The target was the VRR-NUC domain protein from Lactobacillales: MLPEKKVENEIKKYLDHIGAYHIKIHGSAFMPAGTPDILACVKGVFVGIEVKKPKGGRVSDLQKLKIKQIEQAGGIGIVANDVLVVQERFEREHLV

The starting antibody Fv, numbered sequentially along each chain, was: VH: QVQLVQSGAEVKKPGASVKVSCKASGYNFLDHYLHWVRQAPGQGLEWMGYILPLLGTAKYHQNFKDRVTMTRDTSISTAYMELSRLRSDDTAVYYCARDLSMKLGRTGFAYWGQGTTVTVSS VL: DIVMSQSPSSLSASVGDRVTITCKSSQSLYYERTKQNYLAWYQQKPGKSPKLLIYWASTLQSGVPDRFSGSGSGTDFTLTISSLQPEDFATYYCQQNLEGYTFGQGTKLEIK

Predicted structure:
Amino acid sequence: MLPEKKVENEIKKYLDHIGAYHIKIHGSAFMPAGTPDILACVKGVFVGIEVKKPKGGRVSDLQKLKIKQIEQAGGIGIVANDVLVVQERFEREHLV
Amino acid sequence: QVQLVQSGAEVKKPGASVKVSCKASGYNFLDHYLHWVRQAPGQGLEWMGYILPLLGTAKYHQNFKDRVTMTRDTSISTAYMELSRLRSDDTAVYYCARDLSMKLGRTGFAYWGQGTTVTVSS
Amino acid sequence: DIVMSQSPSSLSASVGDRVTITCKSSQSLYYERTKQNYLAWYQQKPGKSPKLLIYWASTLQSGVPDRFSGSGSGTDFTLTISSLQPEDFATYYCQQNLEGYTFGQGTKLEIK
């Protein structure tokens, strides 16, 4: 299993645990570039999660832009190399 | 019916480690954070950290970050707190506790273990 | 850490008295998204584990007598016992759980 896939699986497990709706985004020719790997709805809040491997993951300028756009629209954008990053953000936002 | 049952009292020397257990019953062990709180003799309550049993992820208060490890064994619904390099001022009653809330939200610690007295003396 | 200060440190009162204990936080415990104040109150008797009395500043925990009530918002909070009973001899703690978890230093209530 790829290291990034392991992190993704833990994030999905956490999202299921807290009752969040979520979908995995698979790239396609019609998908906007930089779209986060996971989109979720958590207590009515739109959440985009860009998943990275535990070490050495890079965030592209386009990924940063998409995260910023989500935040500007009132949602939550997360770059996560560990499920704990997601947990701590949701705790800080009192979604859990 | 929720119960948290802790391991028995311990006497340790400075420099040693202690590992306290907390066995949960009456609820789904995976679904709730378990917190650790200590109380030195005649003193107030001090939050040490928590573990989420579902994922095994833990968060520690800065004061304990270098010396505490929180783990769990999901097969026996048991959480553990290990504190290393013990000092005399680690003498305290150690509690495990669980929040009232189900999976979402933060309310207060409604369920507590009975406490484990750890005495550190030279 | 958010600092929690309780007052008084101790007090004595008679059965039947109305008692108030205050708790002040170094920053607001109100969170706009949830519209809740993240403050809890606990009772602890000697040799026993703490018992949750109140959460979200004013919500009474199940099984707690209704002579206990909580009030306040933001940085200033009050626990009230409307008619003190002999079994209310204990130490009382407030706790913030907005950012991390911090307890006040405690208020020891003695029955005259």
């Amino acid at each position: 299993m790829l290291p990034e896939k392991k992190v993704e699986n833990e994030i999905k497990k956490y999202l299921d645990h807290i009752g969040a709706y979520h979908i995995k985004i698979h790239g396609s020719a019609f998908m906007p570039a930089g779209t986060p790997d996971i989109l979720a709805c958590v207590k009515g809040v739109f959440v985009g999660i860009e998943v990275k491997k535990p070490k050495g993951g890079r965030v592209s300028d386009l990924q940063k832009l998409k995260i910023k756009q989500i935040e500007q629209a009132g949602g939550i954008g997360i770059v996560a190399n560990d499920v704990l990053v997601v947990q701590e953000r949701f705790e800080r936002e009192h979604l859990v | 019916q929720v119960q948290l049952v802790q391991s028995g009292a311990e006497v340790k020397k400075p420099g040693a480690s202690v590992k306290v257990s907390c066995k949960a019953s009456g609820y789904n062990f995976l679904d709730h954070y378990l917190h650790w709180v200590r109380q030195a003799p005649g003193q107030g309550l001090e939050w040490m950290g928590y573990i989420l049993p579902l994922l095994g992820t833990a968060k520690y208060h800065q004061n304990f970050k270098d010396r505490v490890t929180m783990t769990r064994d999901t097969s026996i619904s048991t959480a553990y707190m290990e504190l290393s390099r013990l000092r005399s001022d680690d003498t305290a009653v150690y509690y495990c506790a669980r929040d009232l809330s189900m999976k979402l939200g933060r309310t207060g610690f409604a369920y507590w273990g009975q406490g484990t007295t750890v005495t550190v003396s030279s | 850490d958010i600092v929690m200060s309780q007052s008084p440190s101790s007090l004595s009162a008679s059965v039947g008295d109305r008692v108030t204990i205050t708790c002040k936080s170094s920053q607001s415990l109100y969170y706009e998204r949830t519209k809740q104040n993240y403050l809890a109150w606990y009772q602890q008797k000697p040799g026993k584990s703490p018992k949750l009395l109140i959460y979200w500043a004013s919500t009474l925990q199940s099984g707690v007598p209704d002579r206990f009530s909580g009030s306040g918002s933001g940085t200033d909070f009050t626990l009230t016992i409307s008619s003190l009973q002999p079994e209310d001899f204990a130490t009382y703690y407030c706790q913030q759980n907005l950012e991390g978890y911090t307890f006040g230093q405690g208020t020891k209530l003695e029955i005259k």

All structures and outcomes described here were computed predictions, not laboratory measurements.

The first mutant combined heavy Tyr33→Asp and Leu55→Asn. The tyrosine had hydrogen-bonded to target Glu91, and the leucine had rested against target Lys13, Tyr14 and Val83. The modelled interface deteriorated sharply, and the antibody could not be placed reliably. Aspartate may have repelled the glutamate, while asparagine probably suited the largely nonpolar patch poorly.

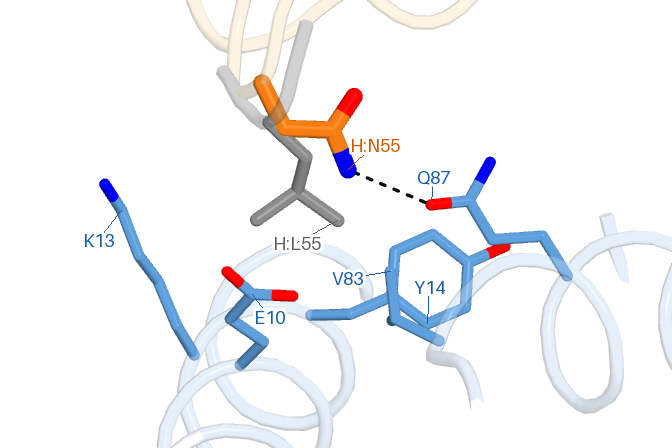
Heavy Leu55→Asn near target Lys13, Tyr14 and Val83, with the old side chain gray, the new one orange and target residues blue. Here and below, any dashes link polar atoms that lie close in one sampled model; a bond that most other predictions lack is treated as absent in the text.

Heavy Asp31→His and Leu55→Tyr altered a residue hydrogen-bonded to target His17 and the same packing leucine. This mutant was expected to be a much weaker binder than the start. No dependable pose emerged, so a lost hydrogen bond and crowding by the tyrosine ring remained conjectures.

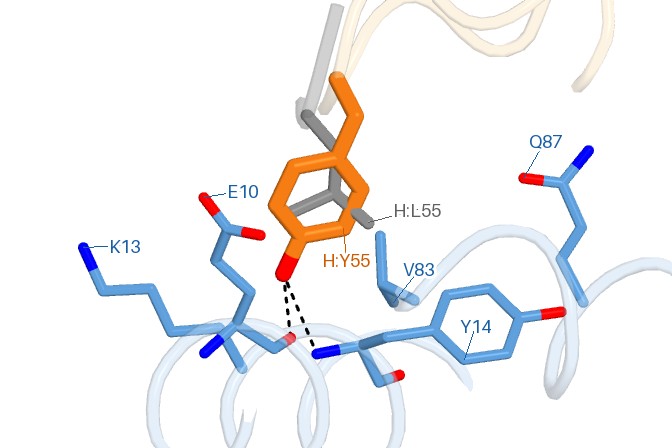
Heavy Leu55→Tyr beside target Lys13, Tyr14 and Val83.

Heavy Leu55→Asn was next paired with light Arg33→His, which replaced the salt-bridge partner of target Glu93. The modelled interface deteriorated severely. Its geometry was uncertain, but a short, mostly neutral histidine would be unlikely to reproduce the arginine's charge pairing.

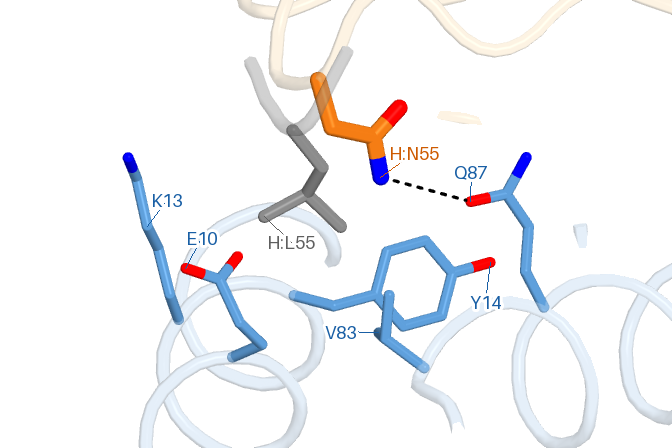
Heavy Leu55→Asn with target Tyr14, Val83 and Gln87.

The fourth mutant carried heavy Asp31→Leu, Leu52→Tyr and Leu54→Gly. The aspartate had bonded to target His17, heavy Leu52 had touched target Tyr14, and heavy Leu54 had covered target Lys13 and His17. A weaker binder was expected. The prediction settled on no clear pose, although removing both a polar group and a packing side chain near target His17 could have loosened that region.

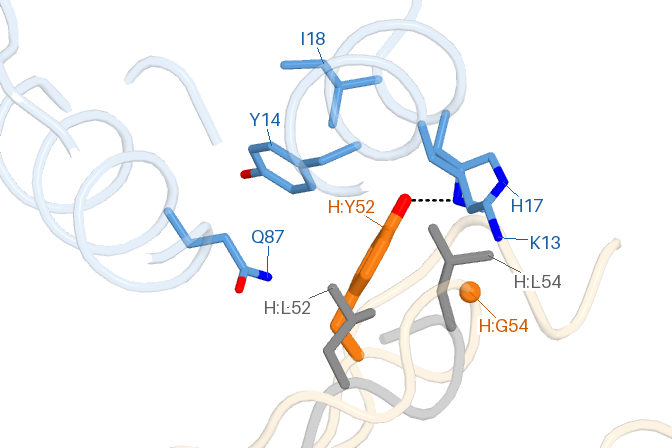
Heavy Leu52→Tyr and Leu54→Gly near target Lys13, Tyr14 and His17.

Heavy Asp31→Tyr, again at the contact with target His17, was combined with light Tyr31→Leu. The original light-chain tyrosine had hydrogen-bonded to target Glu93 and lain against it and His94. A large deterioration of the modelled interface followed. Leucine lacks the hydroxyl for such bonds, but without a trustworthy structure neither substitution could be singled out.

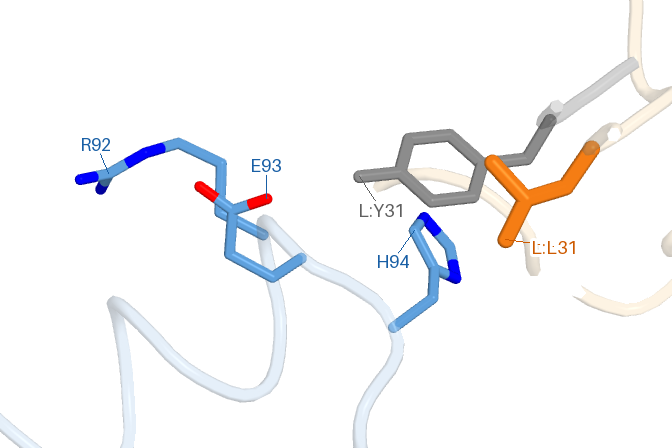
Light Tyr31→Leu beside target Arg92, Glu93 and His94.

Heavy Leu55→Glu and light Tyr38→Thr replaced the leucine on target Lys13, Tyr14 and Val83 and a ring resting on target His94. The mutant was expected to be a far weaker binder, leaving the start as the running best. Its pose was unresolved; plausible costs were a charge on a nonpolar surface and a threonine too short to reach the histidine.

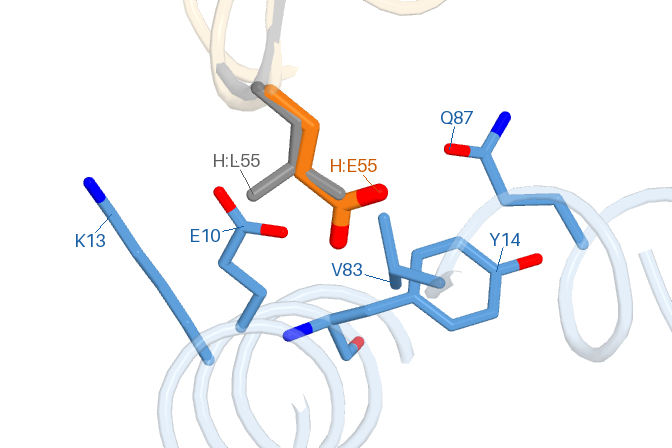
Heavy Leu55→Glu, laid onto the earlier design's pose, near target Lys13, Tyr14 and Val83.

The seventh mutant joined heavy Leu52→Tyr to light Glu32→Ser and Asn97→Glu. The leucine had contacted target Tyr14, the glutamate had no persistent partner, and the asparagine had grazed target His94. The modelled interface improved, and all three substitutions entered the running best. Heavy Tyr52 stayed on target Tyr14, and the light-chain positions gained no contacts. Nearby, heavy Leu30 reached target His17, heavy Leu54 reached target Tyr14, and heavy Leu55 exchanged target Lys13 for Gln87. The larger ring may have resettled these loops on the helices, a benefit perhaps masked in the fourth mutant by its accompanying substitutions.

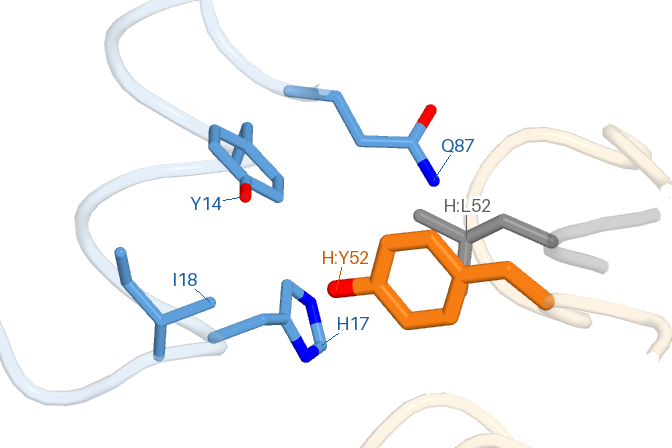
Heavy Leu52→Tyr among target Tyr14, His17, Ile18 and Gln87.

Heavy Leu54→Phe and Arg106→Asn were made on this background. The leucine had spanned target Lys13, Tyr14 and His17, while the arginine had bonded to target His94 and the backbones of Glu91 and Val96. The result was expected to be a stronger binder, and both substitutions were kept. Phenylalanine covered the same residues, perhaps more fully with its broad ring. Heavy Asn106 made only a backbone hydrogen bond to target Val96, and heavy Leu30 traded its packing on target His17 for a bond through its own backbone. The share of each substitution was not isolated.

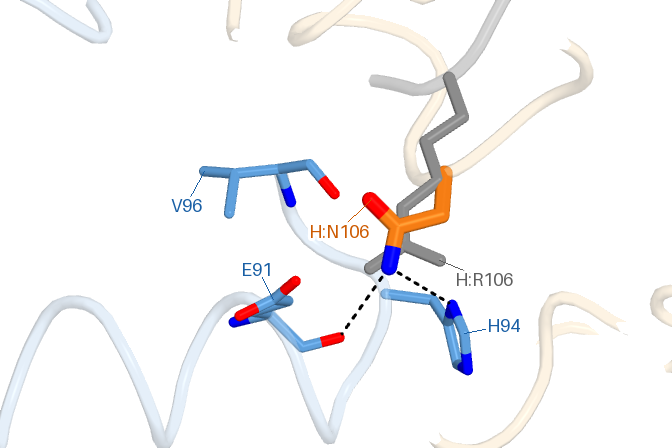
Heavy Arg106→Asn near target Glu91, His94 and Val96.

In the ninth mutant, heavy Lys59→His changed a marginal contact with target Glu91, and light Tyr38→Gln changed the ring against target His94. The modelled interface deteriorated markedly. Neither new residue held a steady contact with the target. Lost aromatic packing seemed the likelier cause, consistent with the earlier threonine at light position 38.

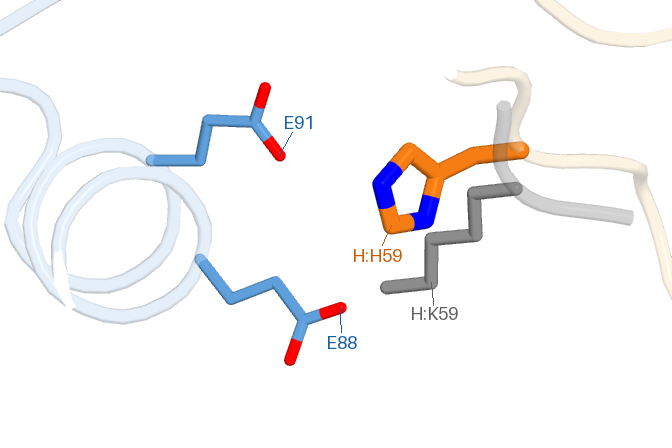
Heavy Lys59→His beside target Glu88 and Glu91.

Heavy Met102→Pro, Lys103→Phe and Leu104→Glu rewrote part of CDR-H3. The methionine had leaned on target Ile18, its backbone and the lysine's had bonded to target Lys43, and the leucine had only brushed that residue. The modelled interface improved, and this mutant became the running best. Proline made no lasting contact, but heavy Phe103 packed against target His17 and Ile18 while keeping the backbone bond. Heavy Glu104 formed a salt bridge with target Lys43, and heavy Gly105 bonded backbone to backbone with target Val96. Aromatic packing and better charge matching probably outweighed the loss of a bond between heavy Asp31 and target His17.

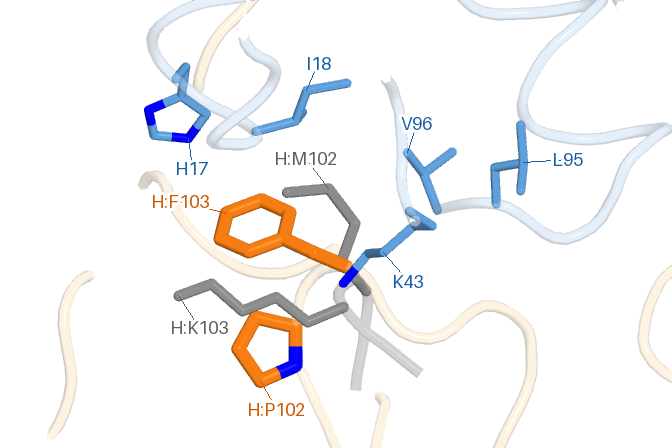
Heavy Lys103→Phe and Met102→Pro near target His17, Ile18 and Lys43.

The next mutant comprised heavy Tyr52→Met, Phe54→Leu and Gly108→Ser. Both rings had touched target Tyr14, the phenylalanine also meeting Lys13 and His17, whereas the glycine had no stable contact. A much weaker binder was expected. Methionine retained target Tyr14 and added Gln87, but leucine no longer reached Tyr14. The salt bridge of heavy Glu104 and the backbone bond of heavy Gly105 also disappeared, suggesting that the disturbance extended into CDR-H3.

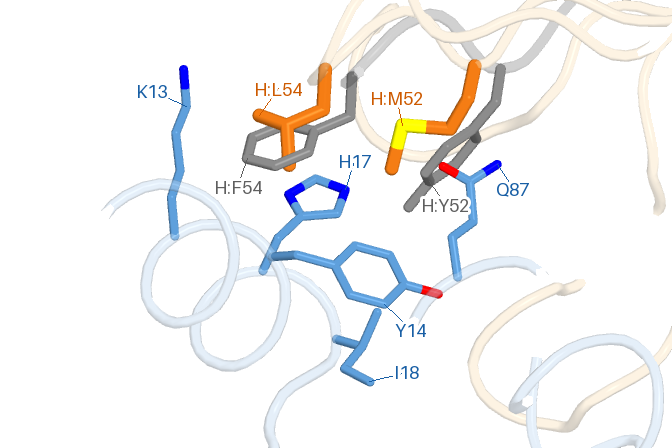
Heavy Phe54→Leu and Tyr52→Met around target Lys13, Tyr14 and His17.

Heavy Tyr33→Phe and Tyr52→Phe removed the hydroxyls from a hydrogen-bond partner of target Glu91 and from a ring on target Tyr14, respectively. The modelled interface deteriorated greatly. Heavy Phe52 preserved its packing, but heavy Phe33 left the glutamate and merely skimmed target Gln87. The hydroxyl at heavy position 33 was therefore the likelier loss, and new contacts, including a bond from light Tyr101 to target Glu91, did not compensate.

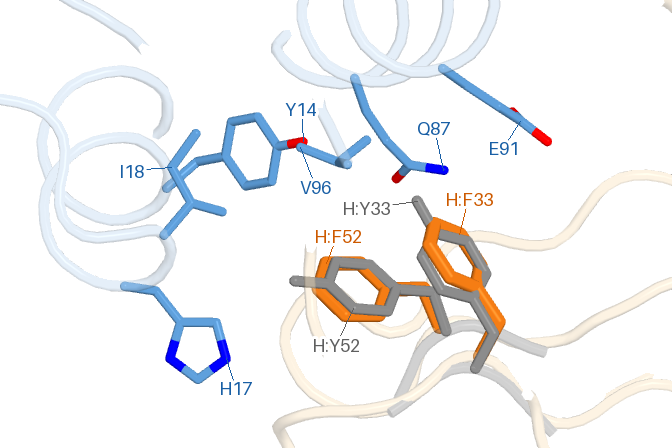
Heavy Tyr52→Phe and Tyr33→Phe with target Tyr14, Gln87 and Glu91.

Heavy Phe54→Tyr, Glu104→Gln and Gly105→Tyr altered the ring over target Lys13, Tyr14 and His17, the salt bridge to target Lys43 and the backbone link to target Val96. This mutant was expected to be a weaker binder. Heavy Tyr54 bonded to the backbone of target Lys13, and heavy Tyr105 lay along target His94, Leu95 and Val96, but heavy Gln104 found no regular partner. The added packing apparently did not repay the lost salt bridge and backbone link, or the departure of heavy Leu55 from target Val83.

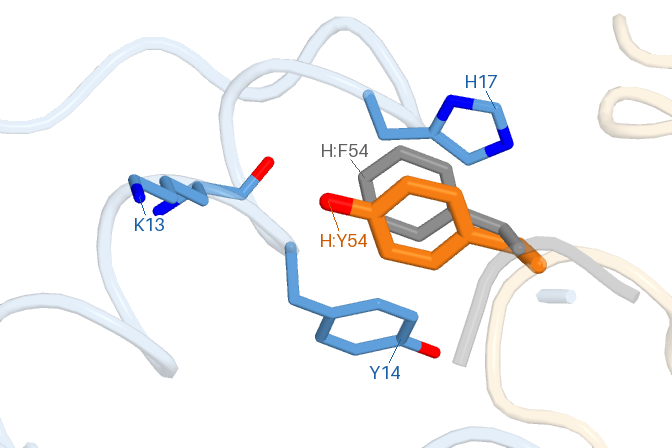
Heavy Phe54→Tyr beside target Lys13, Tyr14 and His17.

Heavy Tyr50→His and light Tyr31→Thr replaced tyrosines hydrogen-bonded to target Glu91 and Glu93, respectively; the latter had also packed against target Glu93 and His94. The modelled interface was about as good as before, and the running best was retained. Both new residues made only glancing contacts, and heavy Glu104 lost its salt bridge. A new bridge from heavy Lys59 to target Glu91 may have helped, although the contacts did not fully explain this tolerance.

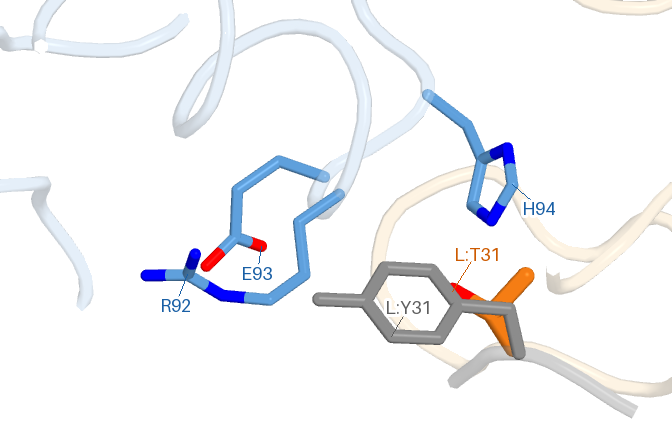
Light Tyr31→Thr near target Arg92, Glu93 and His94.

The fifteenth mutant combined heavy Leu55→Trp with light Arg33→Phe and Thr34→His. On the target, the leucine had touched Tyr14, Val83 and Gln87, and the threonine His94. The arginine had paired with target Glu93, bonded to the Gly74 backbone and lain across Val45 and Ile76. The modelled interface deteriorated steeply. Tryptophan and histidine both gained hydrogen bonds, but phenylalanine kept only target Val45, and heavy Gly105 lost its backbone bond. Removal of the arginine's polar interactions was a likely cause, possibly compounded by the bulk of tryptophan.

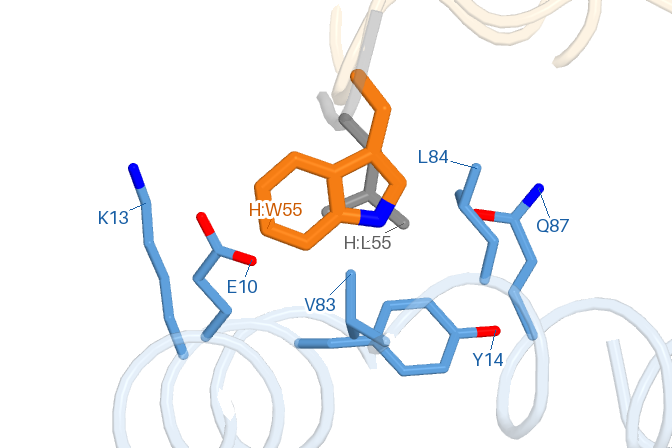
Heavy Leu55→Trp among target Tyr14, Val83, Leu84 and Gln87.

Heavy Leu55→Ile, at the same patch, was tested with heavy Phe103→Asn and light Leu98→His. The phenylalanine had covered target His17 and Ile18, and the light-chain leucine had packed against target His94 and bonded to it through its backbone. The expectation was a weaker binder. Isoleucine preserved the contacts at its position, whereas asparagine lost target His17 and the new histidine kept only the backbone bond. Reduced nonpolar packing may have been responsible, along with the separation of heavy Tyr33 from target Glu91 and loss of the heavy Glu104 salt bridge.

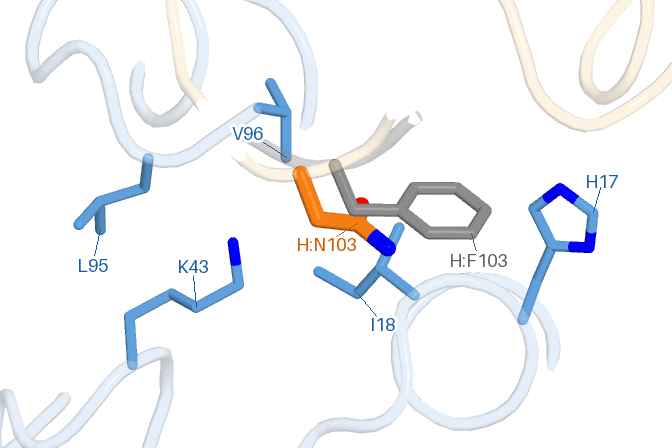
Heavy Phe103→Asn near target His17, Ile18 and Lys43.

Heavy Phe54→Leu and Glu104→Ala, with light Glu97→Asn, replaced the ring on target Lys13, Tyr14 and His17, the partner of target Lys43 and a faint contact with target His94. The modelled interface deteriorated substantially. Leucine again fell short of target Tyr14, alanine touched target Val96 instead of Lys43, and heavy Phe103 and Gly105 lost their backbone bonds. Since the light-chain contact was unchanged, the heavy-chain substitutions were the more probable causes.

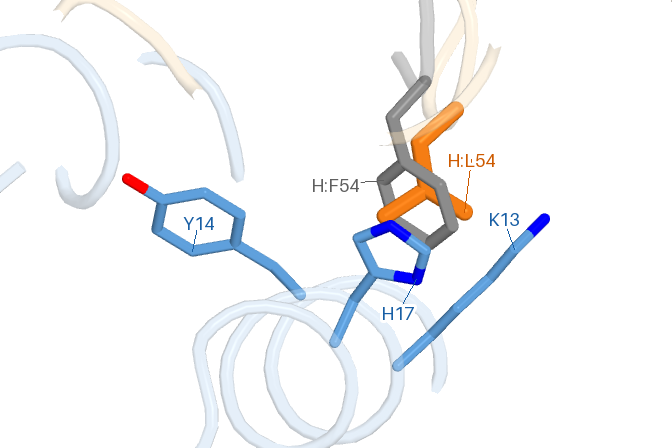
Heavy Phe54→Leu beside target Lys13, Tyr14 and His17.

The best design overall was the tenth mutant, which had a confidently predicted interface and was expected to be a much stronger binder than the start. It carried heavy Leu52→Tyr, Leu54→Phe, Met102→Pro, Lys103→Phe, Leu104→Glu and Arg106→Asn, with light Glu32→Ser and Asn97→Glu.

Its sequence was: VH: QVQLVQSGAEVKKPGASVKVSCKASGYNFLDHYLHWVRQAPGQGLEWMGYIYPFLGTAKYHQNFKDRVTMTRDTSISTAYMELSRLRSDDTAVYYCARDLSPFEGNTGFAYWGQGTTVTVSS VL: DIVMSQSPSSLSASVGDRVTITCKSSQSLYYSRTKQNYLAWYQQKPGKSPKLLIYWASTLQSGVPDRFSGSGSGTDFTLTISSLQPEDFATYYCQQELEGYTFGQGTKLEIK

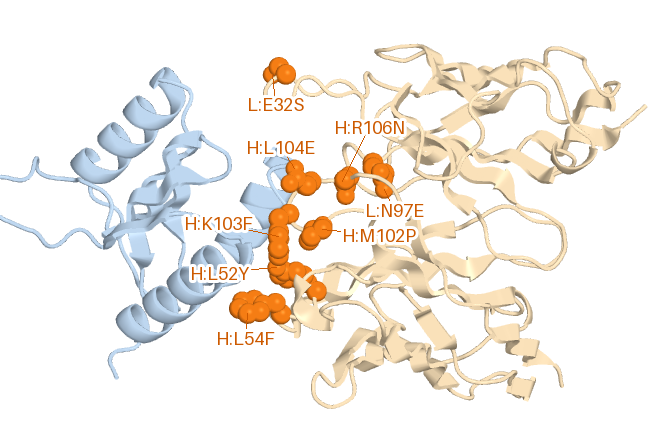
The whole final complex, with the target pale blue, the binder pale orange and side chains differing from the start as orange spheres.

Because substitutions were always made together, the preferences of individual positions remained inferences. Along the target helix bearing Lys13, Tyr14, His17 and Ile18, the predictions favored aromatic side chains: heavy Tyr52, Phe54 and Phe103. Beside them they favored leucine at heavy position 55, against target Tyr14, Val83 and Gln87; every mutant that replaced it fared worse, especially those with polar, charged or bulky residues there. In CDR-H3 they favored glycine at heavy position 105, bonded to the backbone of target Val96, and glutamate at heavy position 104 opposite target Lys43, although that salt bridge was once lost without penalty.

Near the target's C-terminus, the predictions favored the hydroxyl of heavy Tyr33 for target Glu91, the long, positive light Arg33 for target Glu93, and packing by light Tyr38 and Leu98 around target His94. Heavy Tyr50 and light Tyr31 tolerated joint replacement by histidine and threonine. The changes to avoid, on these predictions, were shrinking the rings on the helix, putting polar groups in the packing positions at heavy 55 and light 38, and removing the hydroxyl of heavy Tyr33 or the charge of light Arg33.